Side-chain replacements in a nanobody against the putative N-acetyltransferase YsnE

Target, bacterial YsnE: MSLKILYTDSTNIDFIRLIKLLDDDLNERYGELQKQYDKHNKVDYINDVVIIYNDEVPVACGAFKEHNIDAIELKRIFVTKENRRQGLSKLIISELEKLGRNKGYKYALLETGIKQHEAINLYRSTGYKIIENYEPYRGNSNSVCMEKHL

Starting nanobody (numbered sequentially, without an antibody scheme): EVQLVESGGGLVQPGGSLTLSCAASGSTIGSSTVAWYRQAPGKKRELVAGIDSGGSLYYMDSVKGRFTISRDNAKNSVYLQMNSLRAEDTAVYYCAAIIPEGGYRIEYWGQGTLVTVSS

Predicted complex (target, then binder):
Amino acid sequence: MSLKILYTDSTNIDFIRLIKLLDDDLNERYGELQKQYDKHNKVDYINDVVIIYNDEVPVACGAFKEHNIDAIELKRIFVTKENRRQGLSKLIISELEKLGRNKGYKYALLETGIKQHEAINLYRSTGYKIIENYEPYRGNSNSVCMEKHL
Amino acid sequence: EVQLVESGGGLVQPGGSLTLSCAASGSTIGSSTVAWYRQAPGKKRELVAGIDSGGSLYYMDSVKGRFTISRDNAKNSVYLQMNSLRAEDTAVYYCAAIIPEGGYRIEYWGQGTLVTVSS
């Protein structure tokens, strides 16, 4: 396995294709409810994207947006089905944290669904703790917000 | 040192055609993802067309059927054939290639070539 890392933005072709796979995977799992969620998350430009390649093949991605001057929010973390369970999610999270730290941010935030037990466990295992929901998730009992000091 | 040099831009009337060229030196781009972007004044850069490392093609919706991206590995170059040009195609066009370098992939950019579509 020859992993290589690209730092880019959301206009990158490989990112666009990986996010299509993410959207397809979520639609397969959650159906019509996810279609409404997809519409709310569509088309935002993201300046800070990480892609992991195995040789020439993009196999994982993740992104972050600025939440405020001190904090980033992790977004769009995805590993292709064929490459799961090889630590790539942890690698993506680590690279996003490094990029955020190098840009001067002090905290990383994220939101995930309360039923996403695998994701919650992954984030806990990398040092995230549950916090009170931040906007726009305040009052949303289906959302879990988490934070890590960078 | 890796360099990408765009050429072929200019002033053209609506409905006209231009061919943009992106020539690489310092590395081969024949197996690299290569893309054309454009940026109009006051706008964010947008992806126009691309060829990924597997040879699959991408086009933004507004250029499908009008623009064709192609690769010539013997010349270490990528081209964008632009037909049926419209005023909204006016922009600086940039070539970008993703090239492996150590444990990273690096996105190299050209200097850009101006395309002006005006009657």

Every structure and binding effect here came from a prediction model, so treat them as plausible estimates that nobody measured.

1. R to A at position 105 greatly loosened the nanobody's predicted grip. In the starting design, which served as the first template, this CDR3 arginine lay against target K4, L6, Y53 and E56, formed a salt bridge with E56, and hydrogen-bonded to the backbones of I5 and D55. The alanine variant could not be placed reliably. The main-chain bond to I5 needs no particular side chain, so a methyl group probably just covered too little of the surrounding surface.

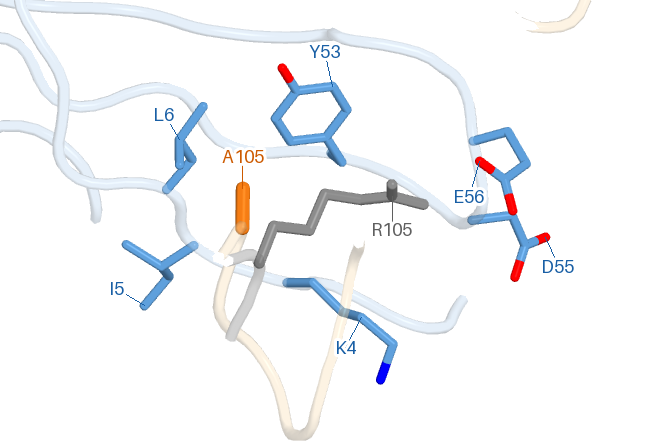
R to A at position 105, overlaid on the template's pose, with the old side chain gray, the new one orange and target residues, including K4, L6, Y53 and E56, blue. Here and below, any dashes link polar atoms that lie close in one sampled model; the description keeps to bonds found in a majority of the models.

2. With G to M at position 50, R to K at 105 and E to Y at 107, the design was predicted to bind far less tightly than the template. G50 in CDR2 had grazed target I13, and E107 in CDR3 had hydrogen-bonded to target T8. Lysine preserved the charge at 105, yet no convincing complex emerged. Crowding near I13 or altered CDR3 contacts could each have been responsible.

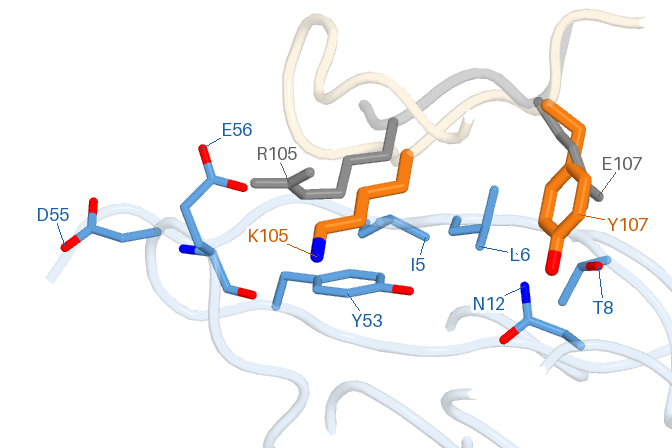
R to K at 105 and E to Y at 107, overlaid on the template's pose near target L6, T8, Y53 and E56.

3. D to S at position 52 sharply decreased the computed affinity. This CDR2 aspartate had formed a salt bridge with target R17 while sitting near the like charge of target D14. Serine would remove both the attraction and the repulsion, and it left the binding mode uncertain. It was presumably too small to offer packing in exchange for the salt bridge.

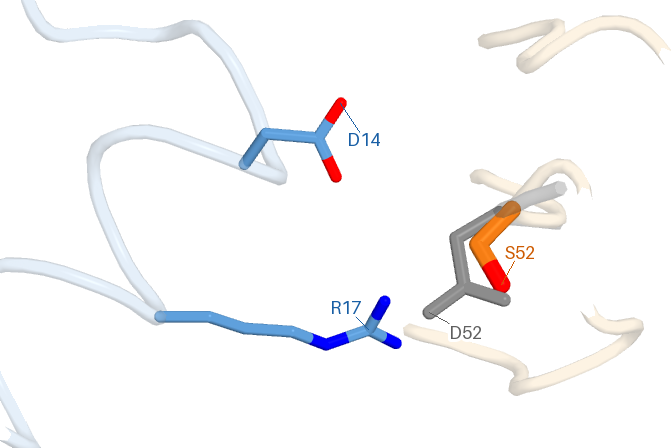
D to S at position 52, beside target D14 and R17.

4. Given G to W at position 102, the model expected greatly diminished binding. The backbone of this CDR3 glycine had hydrogen-bonded to target K4, and the variant had no dependable placement. Glycine allows backbone angles that other residues resist, so tryptophan may have distorted the loop or simply been too bulky.

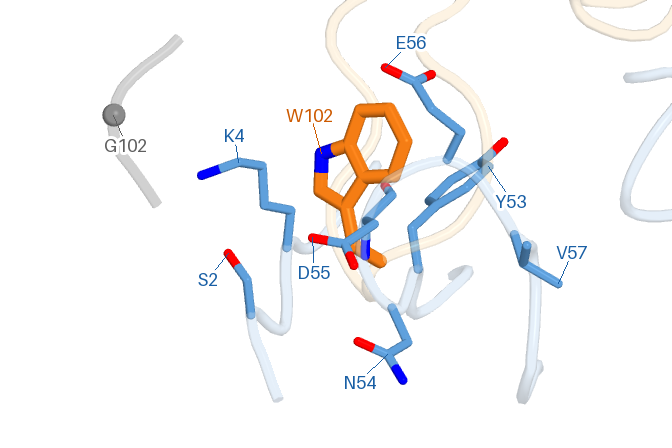
G to W at position 102, overlaid on the template's pose near target K4, Y53 and E56.

5. D to E at position 52, G to Y at 103 and I to F at 106 together made the modelled grip much weaker. In CDR3, G103 had paired its backbone with that of target I5, while I106 only brushed target L6. No trustworthy arrangement was found. Tyrosine might have upset the backbone pairing, although the other replacements also added bulk.

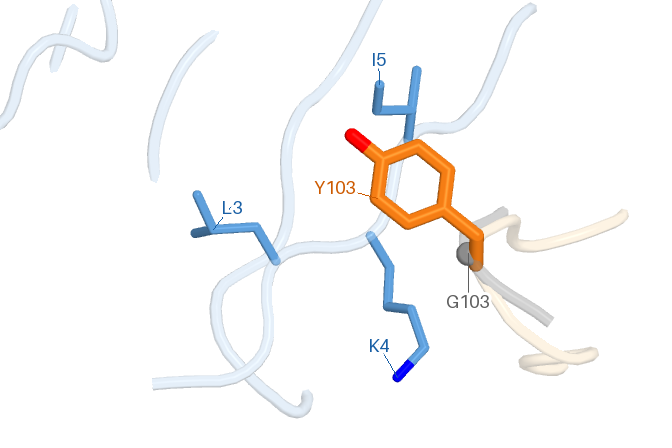
G to Y at position 103, beside target L3, K4 and I5.

6. The design carrying D to F at position 52, R to A at 105 and I to V at 106 was predicted to bind far more weakly than the template. It gave up the salt bridges to target R17 and E56, and its position on the target was unresolved. Since A105 had already been very damaging alone, this said little about F52 or V106.

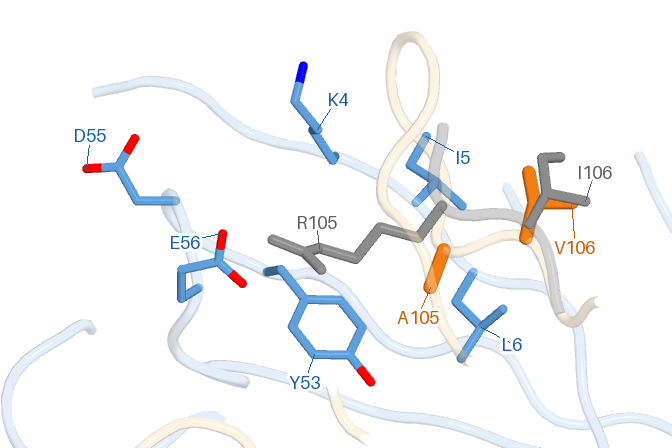
R to A at 105 and I to V at 106, overlaid on the template's pose near target K4, L6, Y53 and E56.

7. Combining T to Y at position 33, Y to Q at 58 and R to W at 105 cut the expected affinity severely. T33 in CDR1 had lightly contacted target I13 and D14, and Y58 in CDR2 had rested against I13. The model could not settle on a complex. Glutamine is a poorer partner for isoleucine than an aromatic ring, but either new ring could also have interfered.

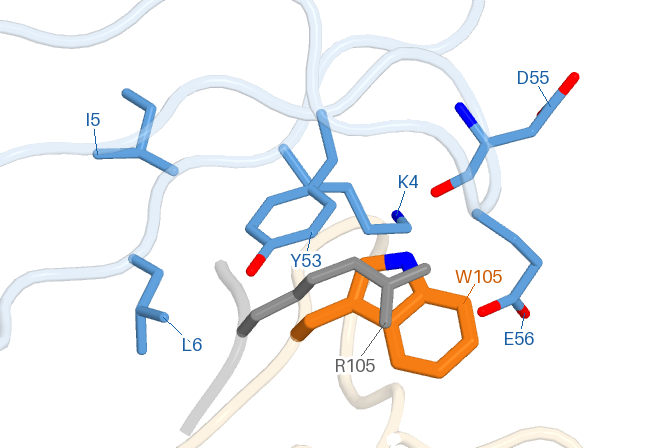
R to W at position 105, overlaid on the template's pose near target K4, L6, Y53 and E56.

8. For T to F at position 33 alone, the model anticipated much poorer binding. Threonine's marginal contact with target I13 and D14 might have suggested room for a larger hydrophobic group, but phenylalanine produced no reliable complex. The ring may not have fitted, or may have sat badly beside the charge of D14.

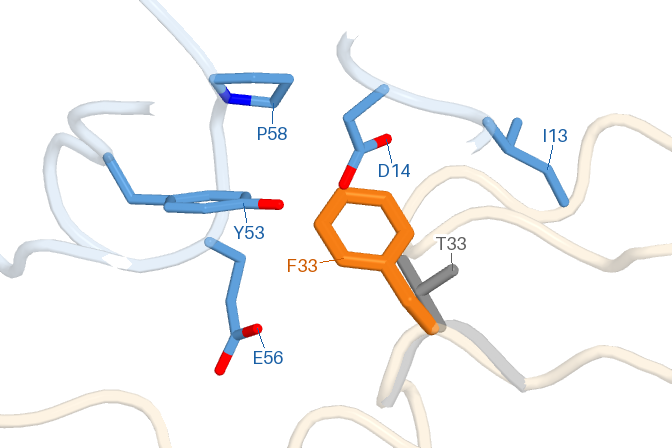
T to F at position 33, overlaid on the template's pose near target I13, D14 and Y53.

9. Y to V at position 104 slackened the predicted hold by a large margin. This CDR3 tyrosine had lain across target I5 and Y7, whereas the valine variant could not be positioned with confidence. Those target residues project from the same face of a strand, and a short, branched side chain probably could not span them as a ring did.

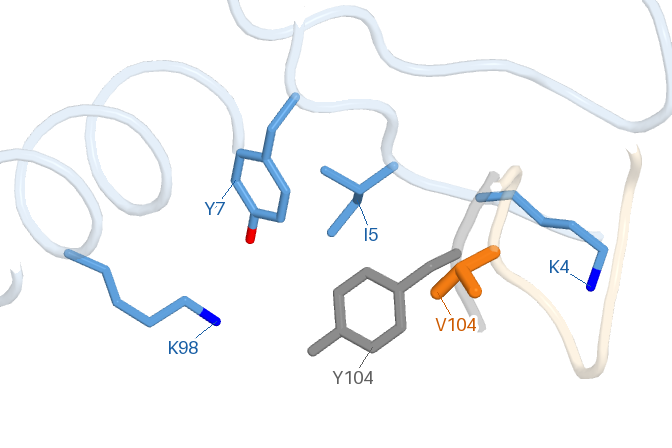
Y to V at position 104, overlaid on the template's pose near target I5 and Y7.

10. With T to N at position 33, the nanobody was computed to bind much less tightly than the template. Even this modest polar replacement left no clear binding mode, which threonine's faint contacts with target I13 and D14 did not explain. Asparagine and phenylalanine both lack threonine's beta branch, so a role in shaping CDR1 was one possibility.

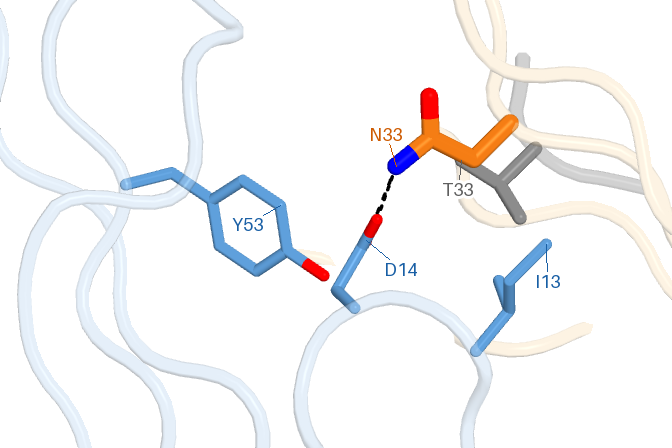
T to N at position 33, beside target I13, D14 and Y53.

11. D to Y at position 52, I to V at 98 and R to A at 105 lowered the predicted affinity steeply. I98 in CDR3 had leaned on target L6, and valine would have less reach. There was no credible complex to inspect, however, and A105 alone could have accounted for the loss. The starting design remained the template.

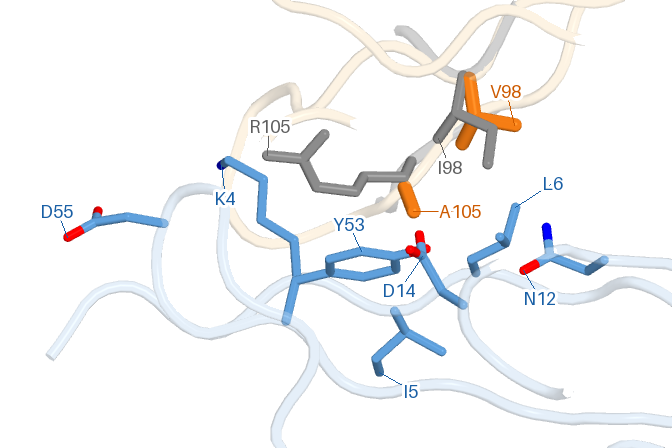
R to A at 105 and I to V at 98, overlaid on the template's pose near target K4, L6, N12 and Y53.

12. Given I to H at position 98, the model expected improved binding, and this design became the template. Histidine kept the packing against target L6 and added a hydrogen bond to target N12. A ring with polar nitrogens seemed to suit this border between hydrophobic and polar surface, enough to outweigh the loss of binder R105's bond to the backbone of target D55.

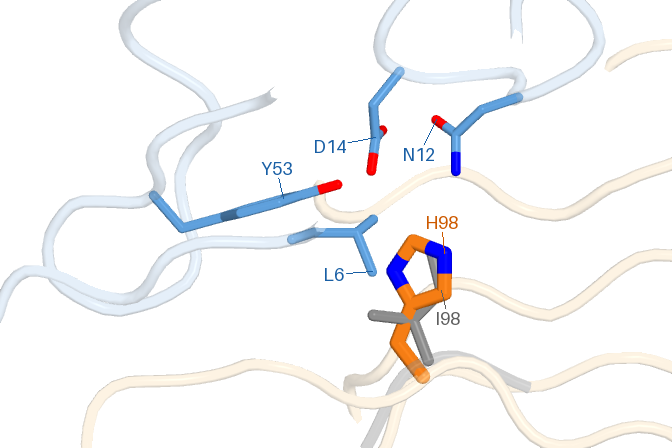
I to H at position 98, beside target L6, N12, D14 and Y53.

13. L to K at position 57 tightened the predicted grip and was carried forward with H98. Both residues at this CDR2 position hydrogen-bonded to target R17 through their backbone, so the direct contact did not explain the gain. Elsewhere, binder S31 settled against target E56, binder R105 regained its bond to target D55, and binder D52 was no longer close to the like charge of target D14, although binder E107 lost its bond to target T8. The benefit may have come from a small shift across the interface.

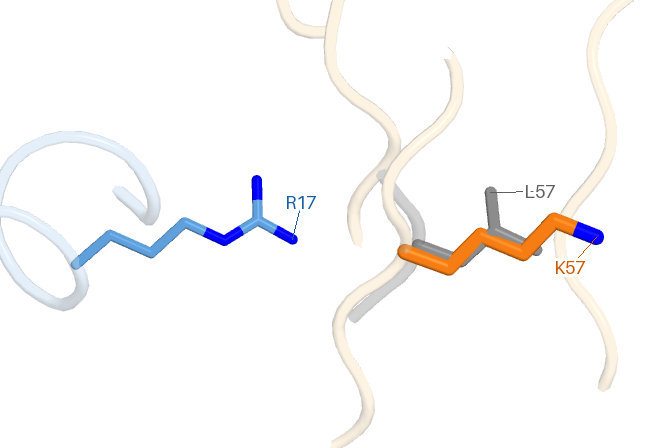
L to K at position 57, beside target R17.

14. The design with D to Y at position 52, R to V at 105 and E to Q at 107 was predicted to bind more tightly than the template, and replaced it. Y52 traded the salt bridge for packing against target I13 and R17. V105 lost the bond to target D55 but kept the contacts with K4, L6 and Y53 and the backbone pairing with I5, suggesting that nonpolar bulk could do arginine's main job. Q107 hydrogen-bonded to target T8, which E107 had by then only skimmed. Binder A35 also gained packing against target I13, and framework Y37 gained packing against target T11 and a bond to the I13 backbone. In return, binder S31, T33 and H98 lost contacts with target E56, D14 and L6, respectively. No single replacement could be given the credit.

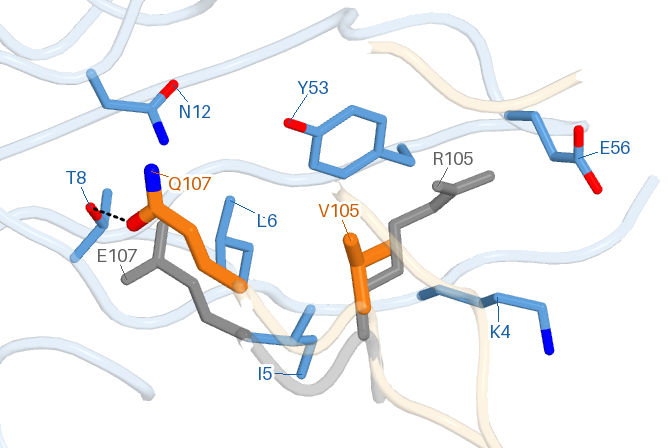
R to V at 105 and E to Q at 107, beside target K4, I5, L6, T8 and Y53.

15. G to I at position 50, Y to W at 58 and Y to I at 104 greatly reduced the modelled affinity. The complex was again unresolved. Binder G50 and Y58 had both adjoined target I13, so enlarging them may have crowded it. Losing the ring over target I5 and Y7 was another suspect, as it echoed design 9.

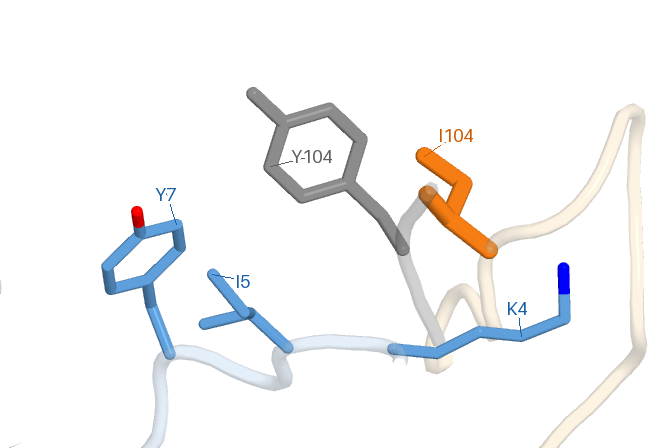
Y to I at position 104, overlaid on the template's pose near target K4, I5 and Y7.

16. With S to V at position 31, the model expected essentially unaltered binding, so the template kept serine. This CDR1 residue had only just reached target E56, and valine made no consistent target contact. Binder Y37 picked up packing against target N12 without evident benefit. Position 31 appeared to be peripheral.

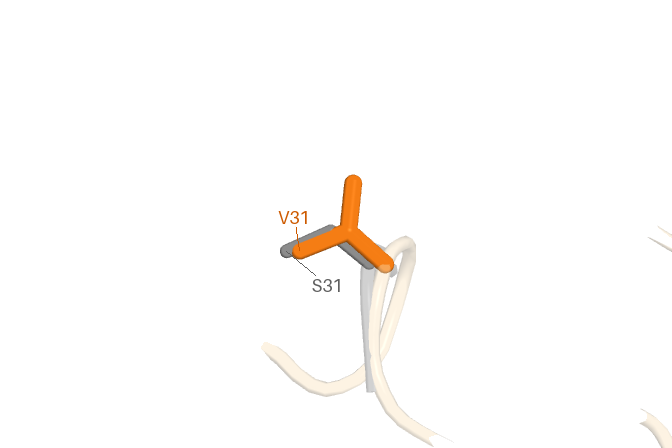
S to V at position 31, with no target residue near enough to be drawn.

17. Y to D at position 52 left the predicted grip about the same, and the template kept tyrosine. The reversion exchanged packing against target I13 and R17 for the original salt bridge with R17, while binder Y37 gained a bond to the backbone of target T11. Either way of engaging R17 apparently served, so the gain in design 14 more likely came from V105, Q107 or both.

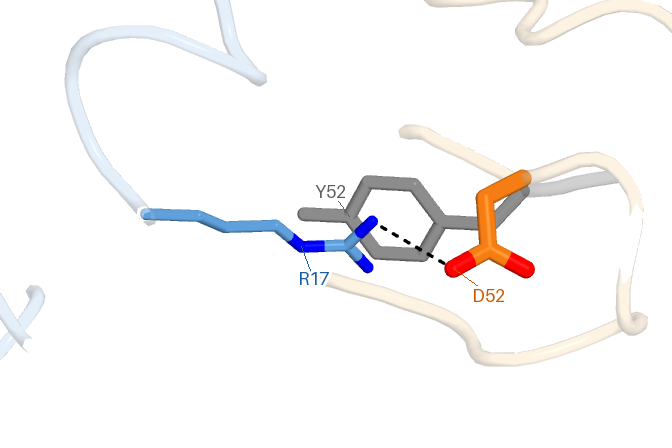
Y to D at position 52 beside target R17, with the template overlaid on the new pose.

The best overall was design 14, predicted to bind far better than the start, with a confidently modelled interface. It carried Y52, K57, H98, V105 and Q107.

Final nanobody: EVQLVESGGGLVQPGGSLTLSCAASGSTIGSSTVAWYRQAPGKKRELVAGIYSGGSKYYMDSVKGRFTISRDNAKNSVYLQMNSLRAEDTAVYYCAAHIPEGGYVIQYWGQGTLVTVSS

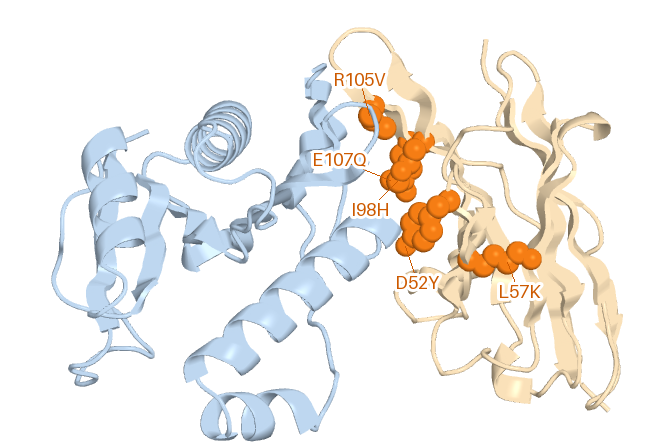
The whole final complex, with the target pale blue, the binder pale orange and the side chains that differ from the start as orange spheres.

The predictions favored a binder that laid CDR3 along the target strand from K4 to T8. That meant glycines at binder positions 102 and 103 making backbone hydrogen bonds, an aromatic ring at 104 over target I5 and Y7, and enough side chain at 105 to cover target K4, L6 and Y53. Valine sufficed there, alongside a glutamine at 107 bonding to target T8. At binder position 98 they preferred histidine, which in the final complex hydrogen-bonded to target N12, D14 and Y53.

They also favored surrounding target I13 with nonpolar and aromatic groups, supplied by binder A35, L47, Y52 and Y58. Position 52 could engage target R17 with either tyrosine or aspartate, and lysine was preferred to leucine at 57 for reasons that stayed unclear. Framework Y37, K44 and R45 met target T11, Y45 and D9, respectively, but were never varied.

On the evidence of single replacements in the starting design, the predictions argued against alanine at 105, valine at 104, tryptophan at 102, serine at 52, and phenylalanine or asparagine in place of T33. Larger residues at 50 and 103 and replacements of Y58 also looked risky, although they were only tried in combination.